Interviewer: The target is an ApeI dehydratase-like domain-containing protein from Gammaproteobacteria: MNPAAHATVLRIAANHPSLPGHFPGQPIVPGVVLIDCVLQEAERWLQRPVHVLALPNAKFTAPLLPDQAAELQLKLDADELRFTLSRDGAALAQGLFRIAPMGNAAA

The starting nanobody, numbered sequentially like the target, is: QVQLVESGGGLVQPGRSLRLSCAASGYTYDIAFMAWYRQAPGKQRELVASIIGGRPAYYADSVKGRFTISRDNGKNTVYLQMNSLKPEDTAVYYCNVDSEDYWGQGTQVTVSS

In silico complex, binder last:
């Protein structure tokens, strides 16, 4: 039983395996790493695998540095999983995933 | 201008293999989502396999264990290795990246005796 919305804190450690391999010497968390972390948190929240069918949009408006805390908000409406990522009230990223329906295996 | 070009389709016998490629151009950033879809005559387009971020690939149940999606690091190219092909895999295969607005013309895969 999952609520329609979820809020948590997201922090990507400076030693995250993806950081040195993508942008050596660059302090910014890449957008693809952010998306990966967002989806991991969604799976924790929903307590099931999340299978992304489409990414209609994603927008990255400000950088997140390693070890900085950011507020992640997730909202699920039918097959649309929305996320917003903010820090100190300022938007960092937002987007929409279209995900596989939950009920097809359970019925 | 974003362009997607699929290749690698063909006519093969059941049990054989094909490898599809999709080259994406016109992008100025690292693509996060890459996927293969297929559409058989008279059916809706369905997701076959996808990669998003650094996560393990997703596969439709009908192809799990037979198909493998992969991508080149540092390139905007996605592949679909299709093993143990069956007649029900017959379809036009399309790639899609980051946006529902951009699709290639597709590549025909026909599995028939």
């Amino acid at each position: 039983m999952n609520p329609a919305a979820h809020a948590t804190v997201l922090r990507i450690a400076a030693n995250h395996p993806s950081l040195p391999g993508h942008f050596p010497g660059q302090p910014i968390v890449p957008g693809v790493v952010l998306i990966d972390c967002v989806l991991q948190e969604a799976e924790r929240w929903l307590q099931r695998p999340v299978h992304v069918l489409a990414l209609p949009n994603a927008k990255f408006t400000a950088p997140l540095l390693p070890d900085q805390a950011a507020e992640l908000q997730l909202k699920l409406d039918a097959d649309e999983l929305r996320f917003t990522l903010s820090r100190d009230g300022a938007a960092l990223a937002q987007g929409l995933f279209r995900i596989a329906p939950m009920g097809n295996a359970a019925a | 201008q974003v362009q997607l070009v699929e290749s690698g389709g063909g006519l093969v016998q059941p049990g054989r293999s094909l490898r599809l490629s999709c080259a994406a151009s016109g992008y100025t950033y690292d693509i996060a989502f890459m996927a293969w879809y297929r559409q058989a005559p008279g059916k809706q387009r369905e997701l076959v396999a996808s990669i998003i971020g650094g996560r393990p690939a997703y596969y439709a149940d009908s192809v799990k264990g037979r198909f493998t999606i992969s991508r080149d690091n540092g390139k905007n190219t996605v592949y679909l290795q299709m093993n143990s092909l069956k007649p029900e895999d017959t379809a036009v295969y399309y790639c899609n990246v980051d946006s529902e607005d951009y699709w290639g013309q597709g590549t025909q895969v026909t599995v028939s005796s």

Designer: Every structure and outcome here is computed, with no experimental confirmation.

Interviewer: Does R55I, in the binder's CDR2, make a better binder than the starting design?

Designer: No, it is predicted to be poorer. Neither version settles into a reliable pose, so contacts cannot explain the drop.

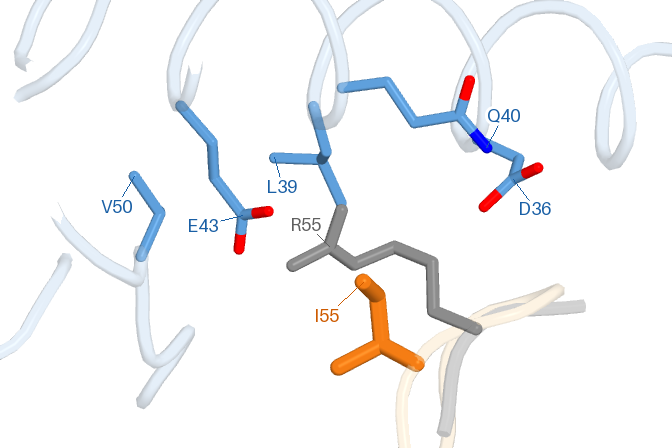
R55I near target L39, E43 and V50, with the old side chain gray, the new one orange and target residues blue. Only one of the repeated predictions is pictured each time, with dashes for its possible hydrogen bonds; the text goes by what most predictions agree on, which may be fewer bonds.

Interviewer: Is binding enhanced by G54H, also in CDR2?

Designer: Yes, predicted binding is enhanced, and a defined pose appears. The histidine rests against the target's helical V32 and D36, hydrogen-bonding to D36 through both backbone and side chain. It plausibly supplies an anchor that glycine cannot. This design becomes the parent, the one later swaps build on.

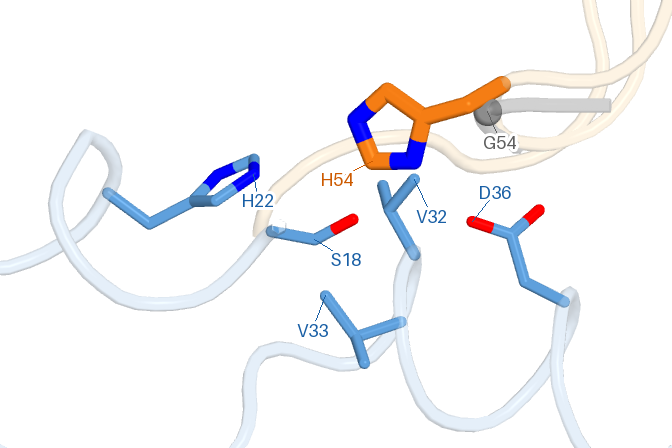
G54H near target V32 and D36.

Interviewer: What is your verdict on F33L with I52T?

Designer: Very unfavourable: predicted binding falls sharply. In the parent, CDR1's F33 lies along target V52, L53, A54 and L55, while CDR2's I52 nestles against target I35, L39, V52 and F97. Both swaps shrink hydrophobic side chains and the pose becomes uncertain, but I cannot divide the blame.

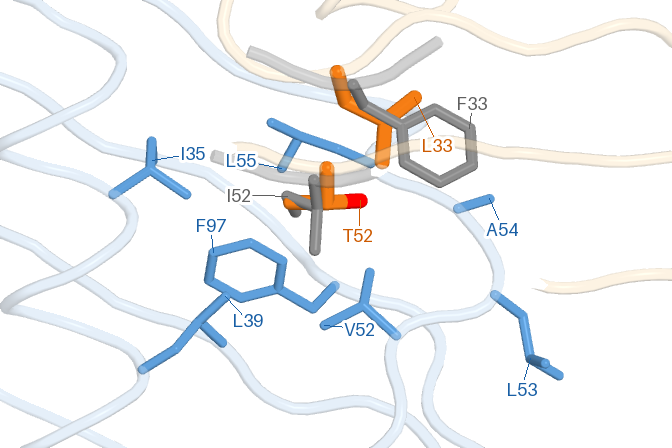
F33L and I52T near target I35, L39, V52 to L55 and F97.

Interviewer: Is the design with F33N and S50T stronger than the parent?

Designer: No, it is modelled as far weaker, with no dependable pose. Asparagine puts a polar group where F33 covers a greasy stretch. Threonine adds a methyl to CDR2's S50, which hydrogen-bonds to the backbone of target V52. Either could be responsible.

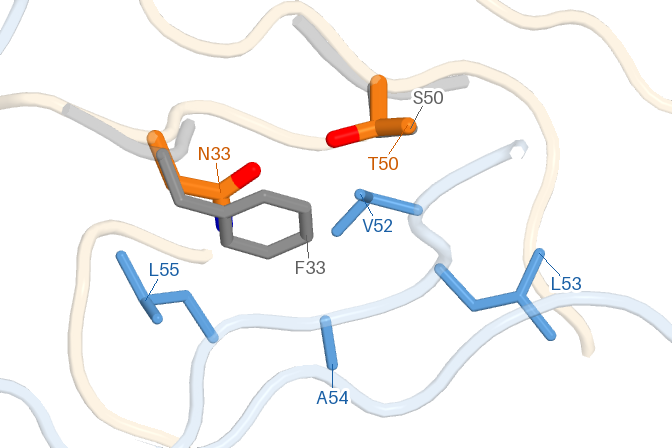
F33N and S50T near target V52 to L55.

Interviewer: How does I52R affect the bound state?

Designer: It is predicted to be greatly destabilised, with no clear placement left. Isoleucine suits the hydrophobic patch around target I35, L39 and F97, where a long, charged arginine probably cannot fit.

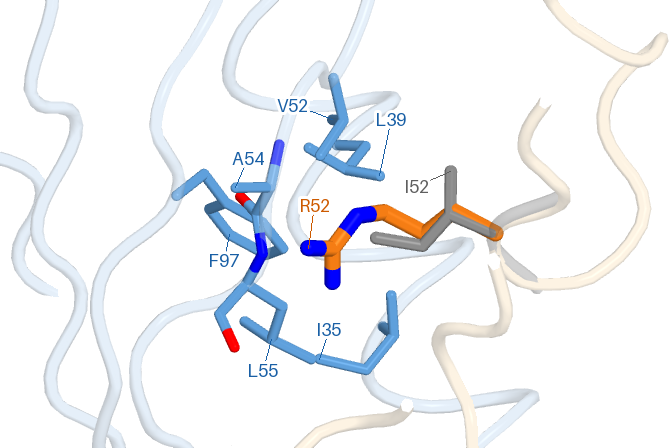
I52R laid onto the parent's pose, near target I35, L39, V52 and F97.

Interviewer: Do A32M and G53E together make a better binder?

Designer: No, a much poorer one in the prediction, without a trustworthy pose. In the parent, CDR1's A32 only brushes target V32 and I35, and CDR2's G53 grazes target V32 and D36. Both swaps add bulk, and glutamate brings negative charge near D36, but this design cannot separate their effects.

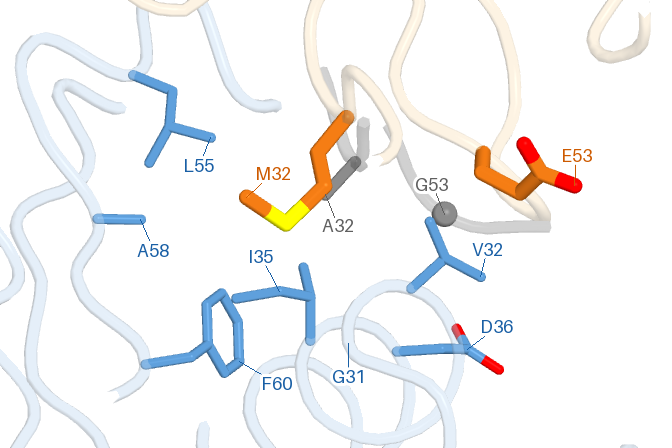
A32M and G53E near target V32, I35, D36 and F60.

Interviewer: Does F33E enhance binding?

Designer: No, computed binding is greatly diminished and the pose is unresolved. A carboxylate is probably a poor substitute for an aromatic ring against the nonpolar side chains of target V52 to L55.

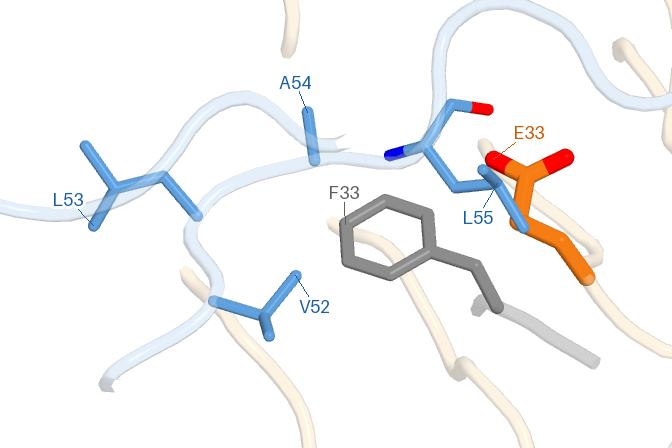
F33E near target V52 to L55.

Interviewer: How would you judge I52Y with E100Y?

Designer: Very unfavourable, with predicted binding far lower and no settled pose. Tyrosine may overfill the patch that binder I52 occupies. In CDR3, E100 lies against target P56, shares a backbone hydrogen bond with it, and forms a salt bridge with target R98 that tyrosine cannot make. Neither swap is isolated.

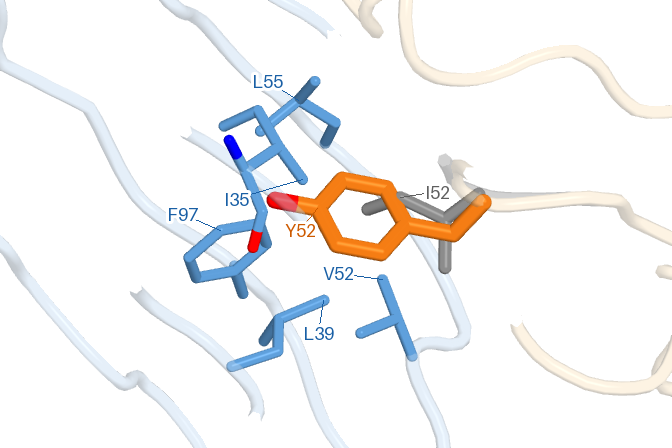
I52Y laid onto the parent's pose, near target I35, L39, V52 and F97.

Interviewer: Is F33V stronger than the parent?

Designer: No, it is predicted to be weaker. Valine touches target L55 and P56 instead of spanning V52 to L55. The binder shifts, and its I52 loses target I35, L39 and F97. That suggests the ring also holds CDR2 in position.

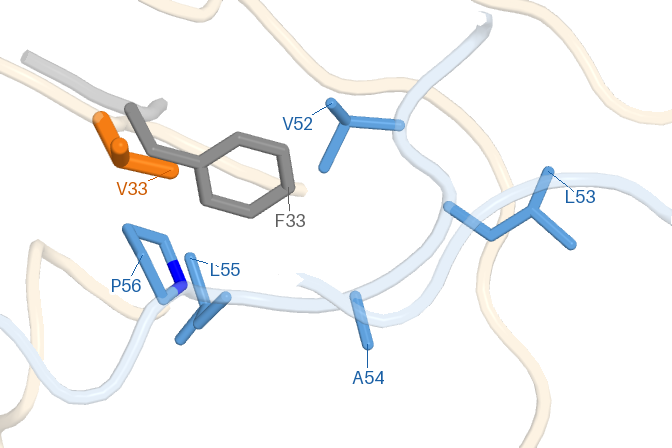
F33V near target V52 to P56.

Interviewer: What does G53E alone do to the bound state?

Designer: It strongly destabilises the modelled complex, leaving no credible pose. Crowding near target V32 or repulsion from target D36 could explain it. This swap is enough to account for the earlier loss alongside A32M, whose own effect remains unknown.

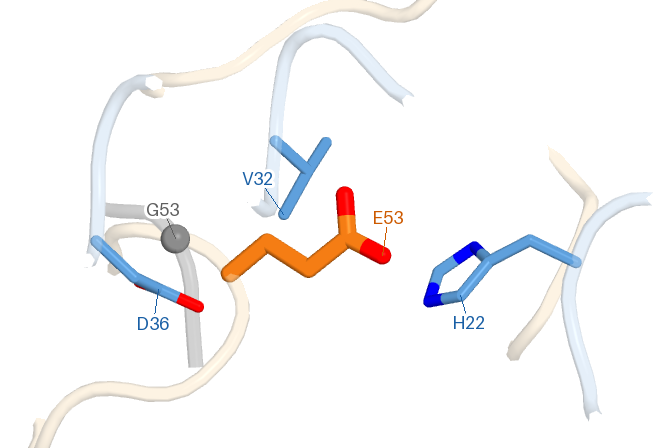
G53E laid onto the parent's pose, near target H22, V32 and D36.

Interviewer: Is the design with R55Q and E100M a better binder?

Designer: No, it is expected to be far poorer, and its placement is uncertain. The parent's R55 leans on target L39, forms a salt bridge with target E43 and hydrogen-bonds to the backbone of target V50. Neutral replacements rule out both that bridge and the one from binder E100 to target R98, though their separate costs are unknown.

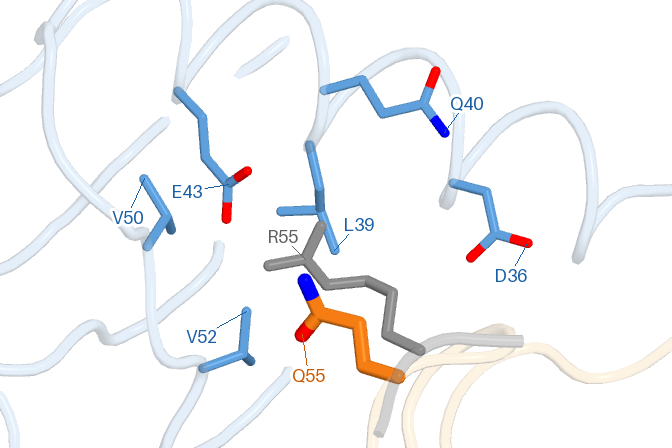
R55Q near target L39, E43 and V50.

Interviewer: Is binding enhanced by F33L with G53S?

Designer: No, predicted binding is diminished, with no firm pose. Leucine keeps the hydrophobic character of F33 but lacks its flat ring, and serine adds a side chain close to target V32 and D36. Either may contribute.

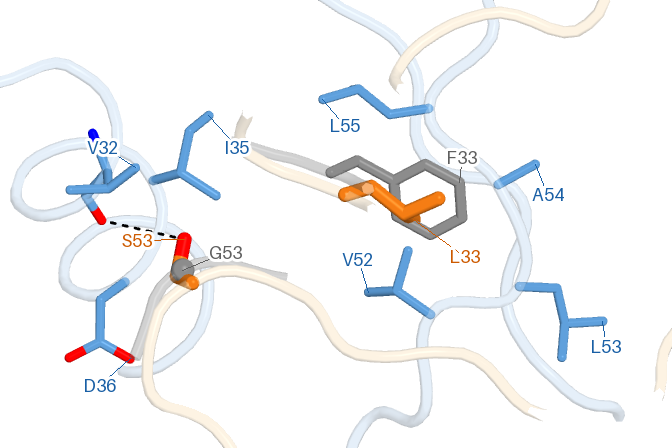
F33L and G53S near target V32, D36 and V52 to L55.

Interviewer: What is your verdict on S99L, in CDR3?

Designer: Neutral: predicted binding is about flat. The backbone hydrogen bond from binder S99 to target L55 gives way to glancing contact with target L55 and P56. The larger side chain seems to offer no net gain, so the parent stays.

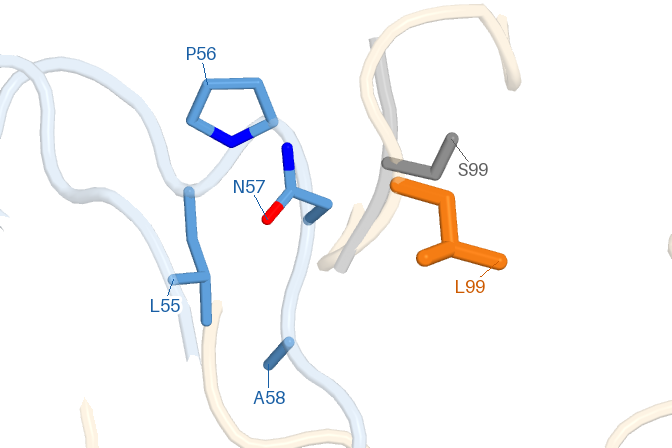
S99L near target L55 and P56.

Interviewer: Is S99G stronger than the parent?

Designer: Yes, it is modelled as stronger. Glycine keeps the backbone bond to target L55, while binder E100 loses its salt bridge with target R98. The contacts don't explain the gain, though glycine may let the loop sit more comfortably. This design, carrying G54H and S99G, is the new parent.

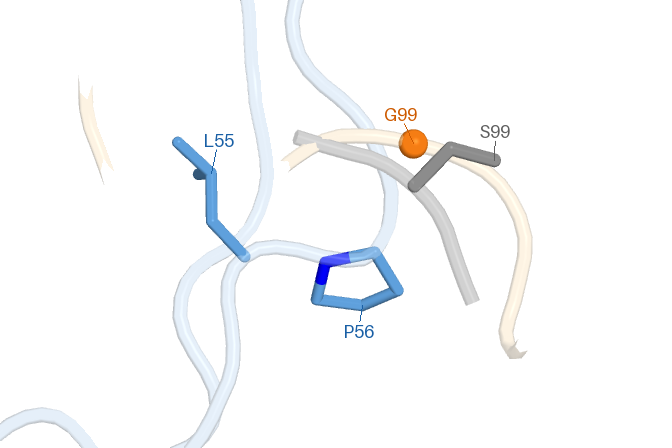
S99G near target L55 and P56.

Interviewer: How does F33M affect the bound state?

Designer: It is heavily destabilised in the prediction. Methionine retains only target L55 from the stretch that phenylalanine covers. Binder Y37 and S50 lose their hydrogen bonds to the backbone of target L53 and V52, respectively, and binder I52 loses target I35. Hydrophobicity alone seems insufficient without the ring's shape.

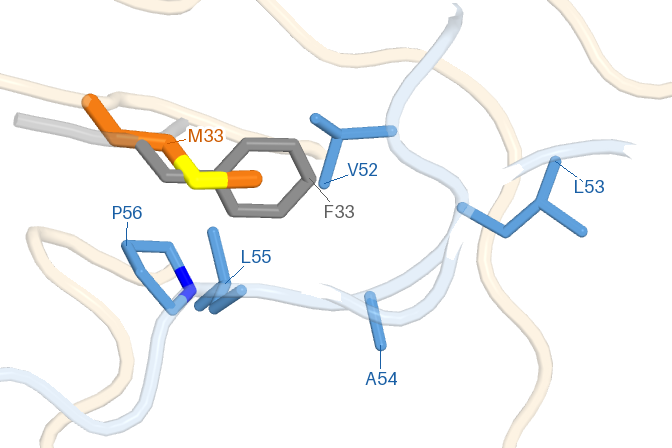
F33M near target V52 to P56.

Interviewer: Do D30E and A32L, both in CDR1, make a better binder?

Designer: Yes, a better one by prediction. Binder D30 only skims target V32, whereas the longer glutamate rests against it. Leucine turns alanine's faint contacts with target V32, I35 and L55 into close ones and reaches target F60. Fuller packing probably helps, though neither swap can take the credit alone. Both join the parent.

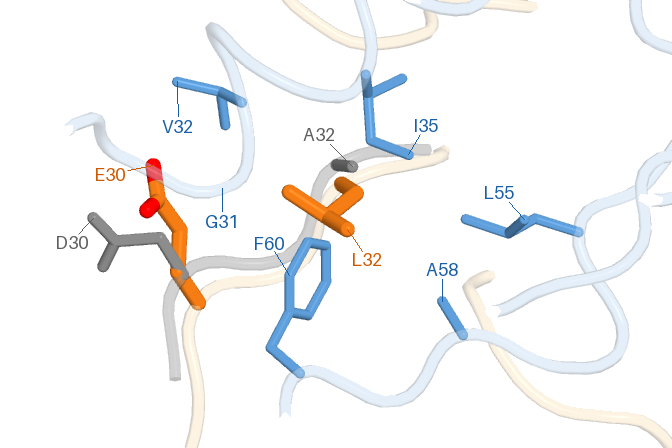
D30E and A32L near target V32, I35, L55 and F60.

Interviewer: Does G53N enhance binding?

Designer: No, computed binding is diminished. Where glycine hardly touches, asparagine presses against target V32 and D36, hydrogen-bonding to the V32 backbone and to D36. However, binder H54 loses its contact with V32 and its backbone bond to D36. The new side chain seems to compete with its neighbour, and the parent stays.

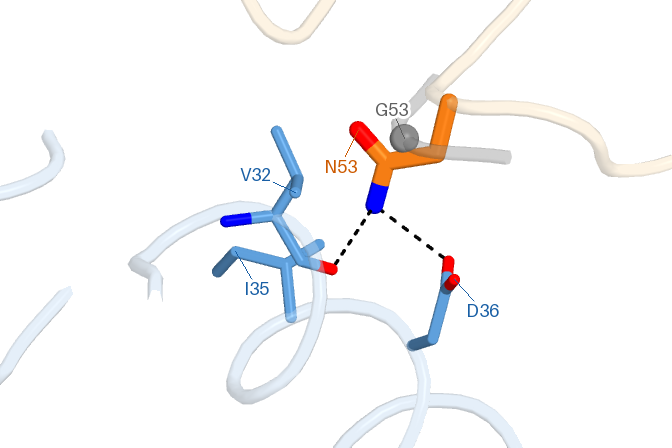
G53N near target V32, I35 and D36.

Interviewer: Which design is best overall?

Designer: The one carrying D30E, A32L, G54H and S99G. It is predicted to bind far better than the start, with moderate confidence in its interface: QVQLVESGGGLVQPGRSLRLSCAASGYTYEILFMAWYRQAPGKQRELVASIIGHRPAYYADSVKGRFTISRDNGKNTVYLQMNSLKPEDTAVYYCNVDGEDYWGQGTQVTVSS

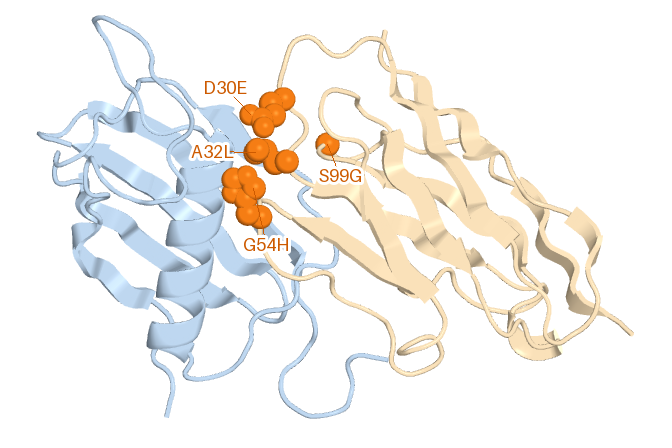
The final complex, with the target pale blue, the binder pale orange and side chains that differ from the start as orange spheres.

Interviewer: What does this target want from a binder?

Designer: The predictions favor a hydrophobic centre with closely matched shapes. That means binder F33 along target V52 to L55, binder I52 against target I35, L39, V52 and F97, and binder L32 reaching target F60, with binder E30 beside target V32.

Around that centre, they favor binder H54 bonding to target D36 and binder R55 pairing with target E43. Binder Y37, S50 and G99 hydrogen-bond to the backbone of the target's V52 to L55 loop, while binder L47 and Y58 cover target L53. Binder E100 stays against target P56, but its salt bridge appears dispensable.

They argue against replacing binder F33, even with another hydrophobic residue, against charge at binder position 52, and against adding a side chain at binder G53, where even new hydrogen bonds can cost a neighbour its hold.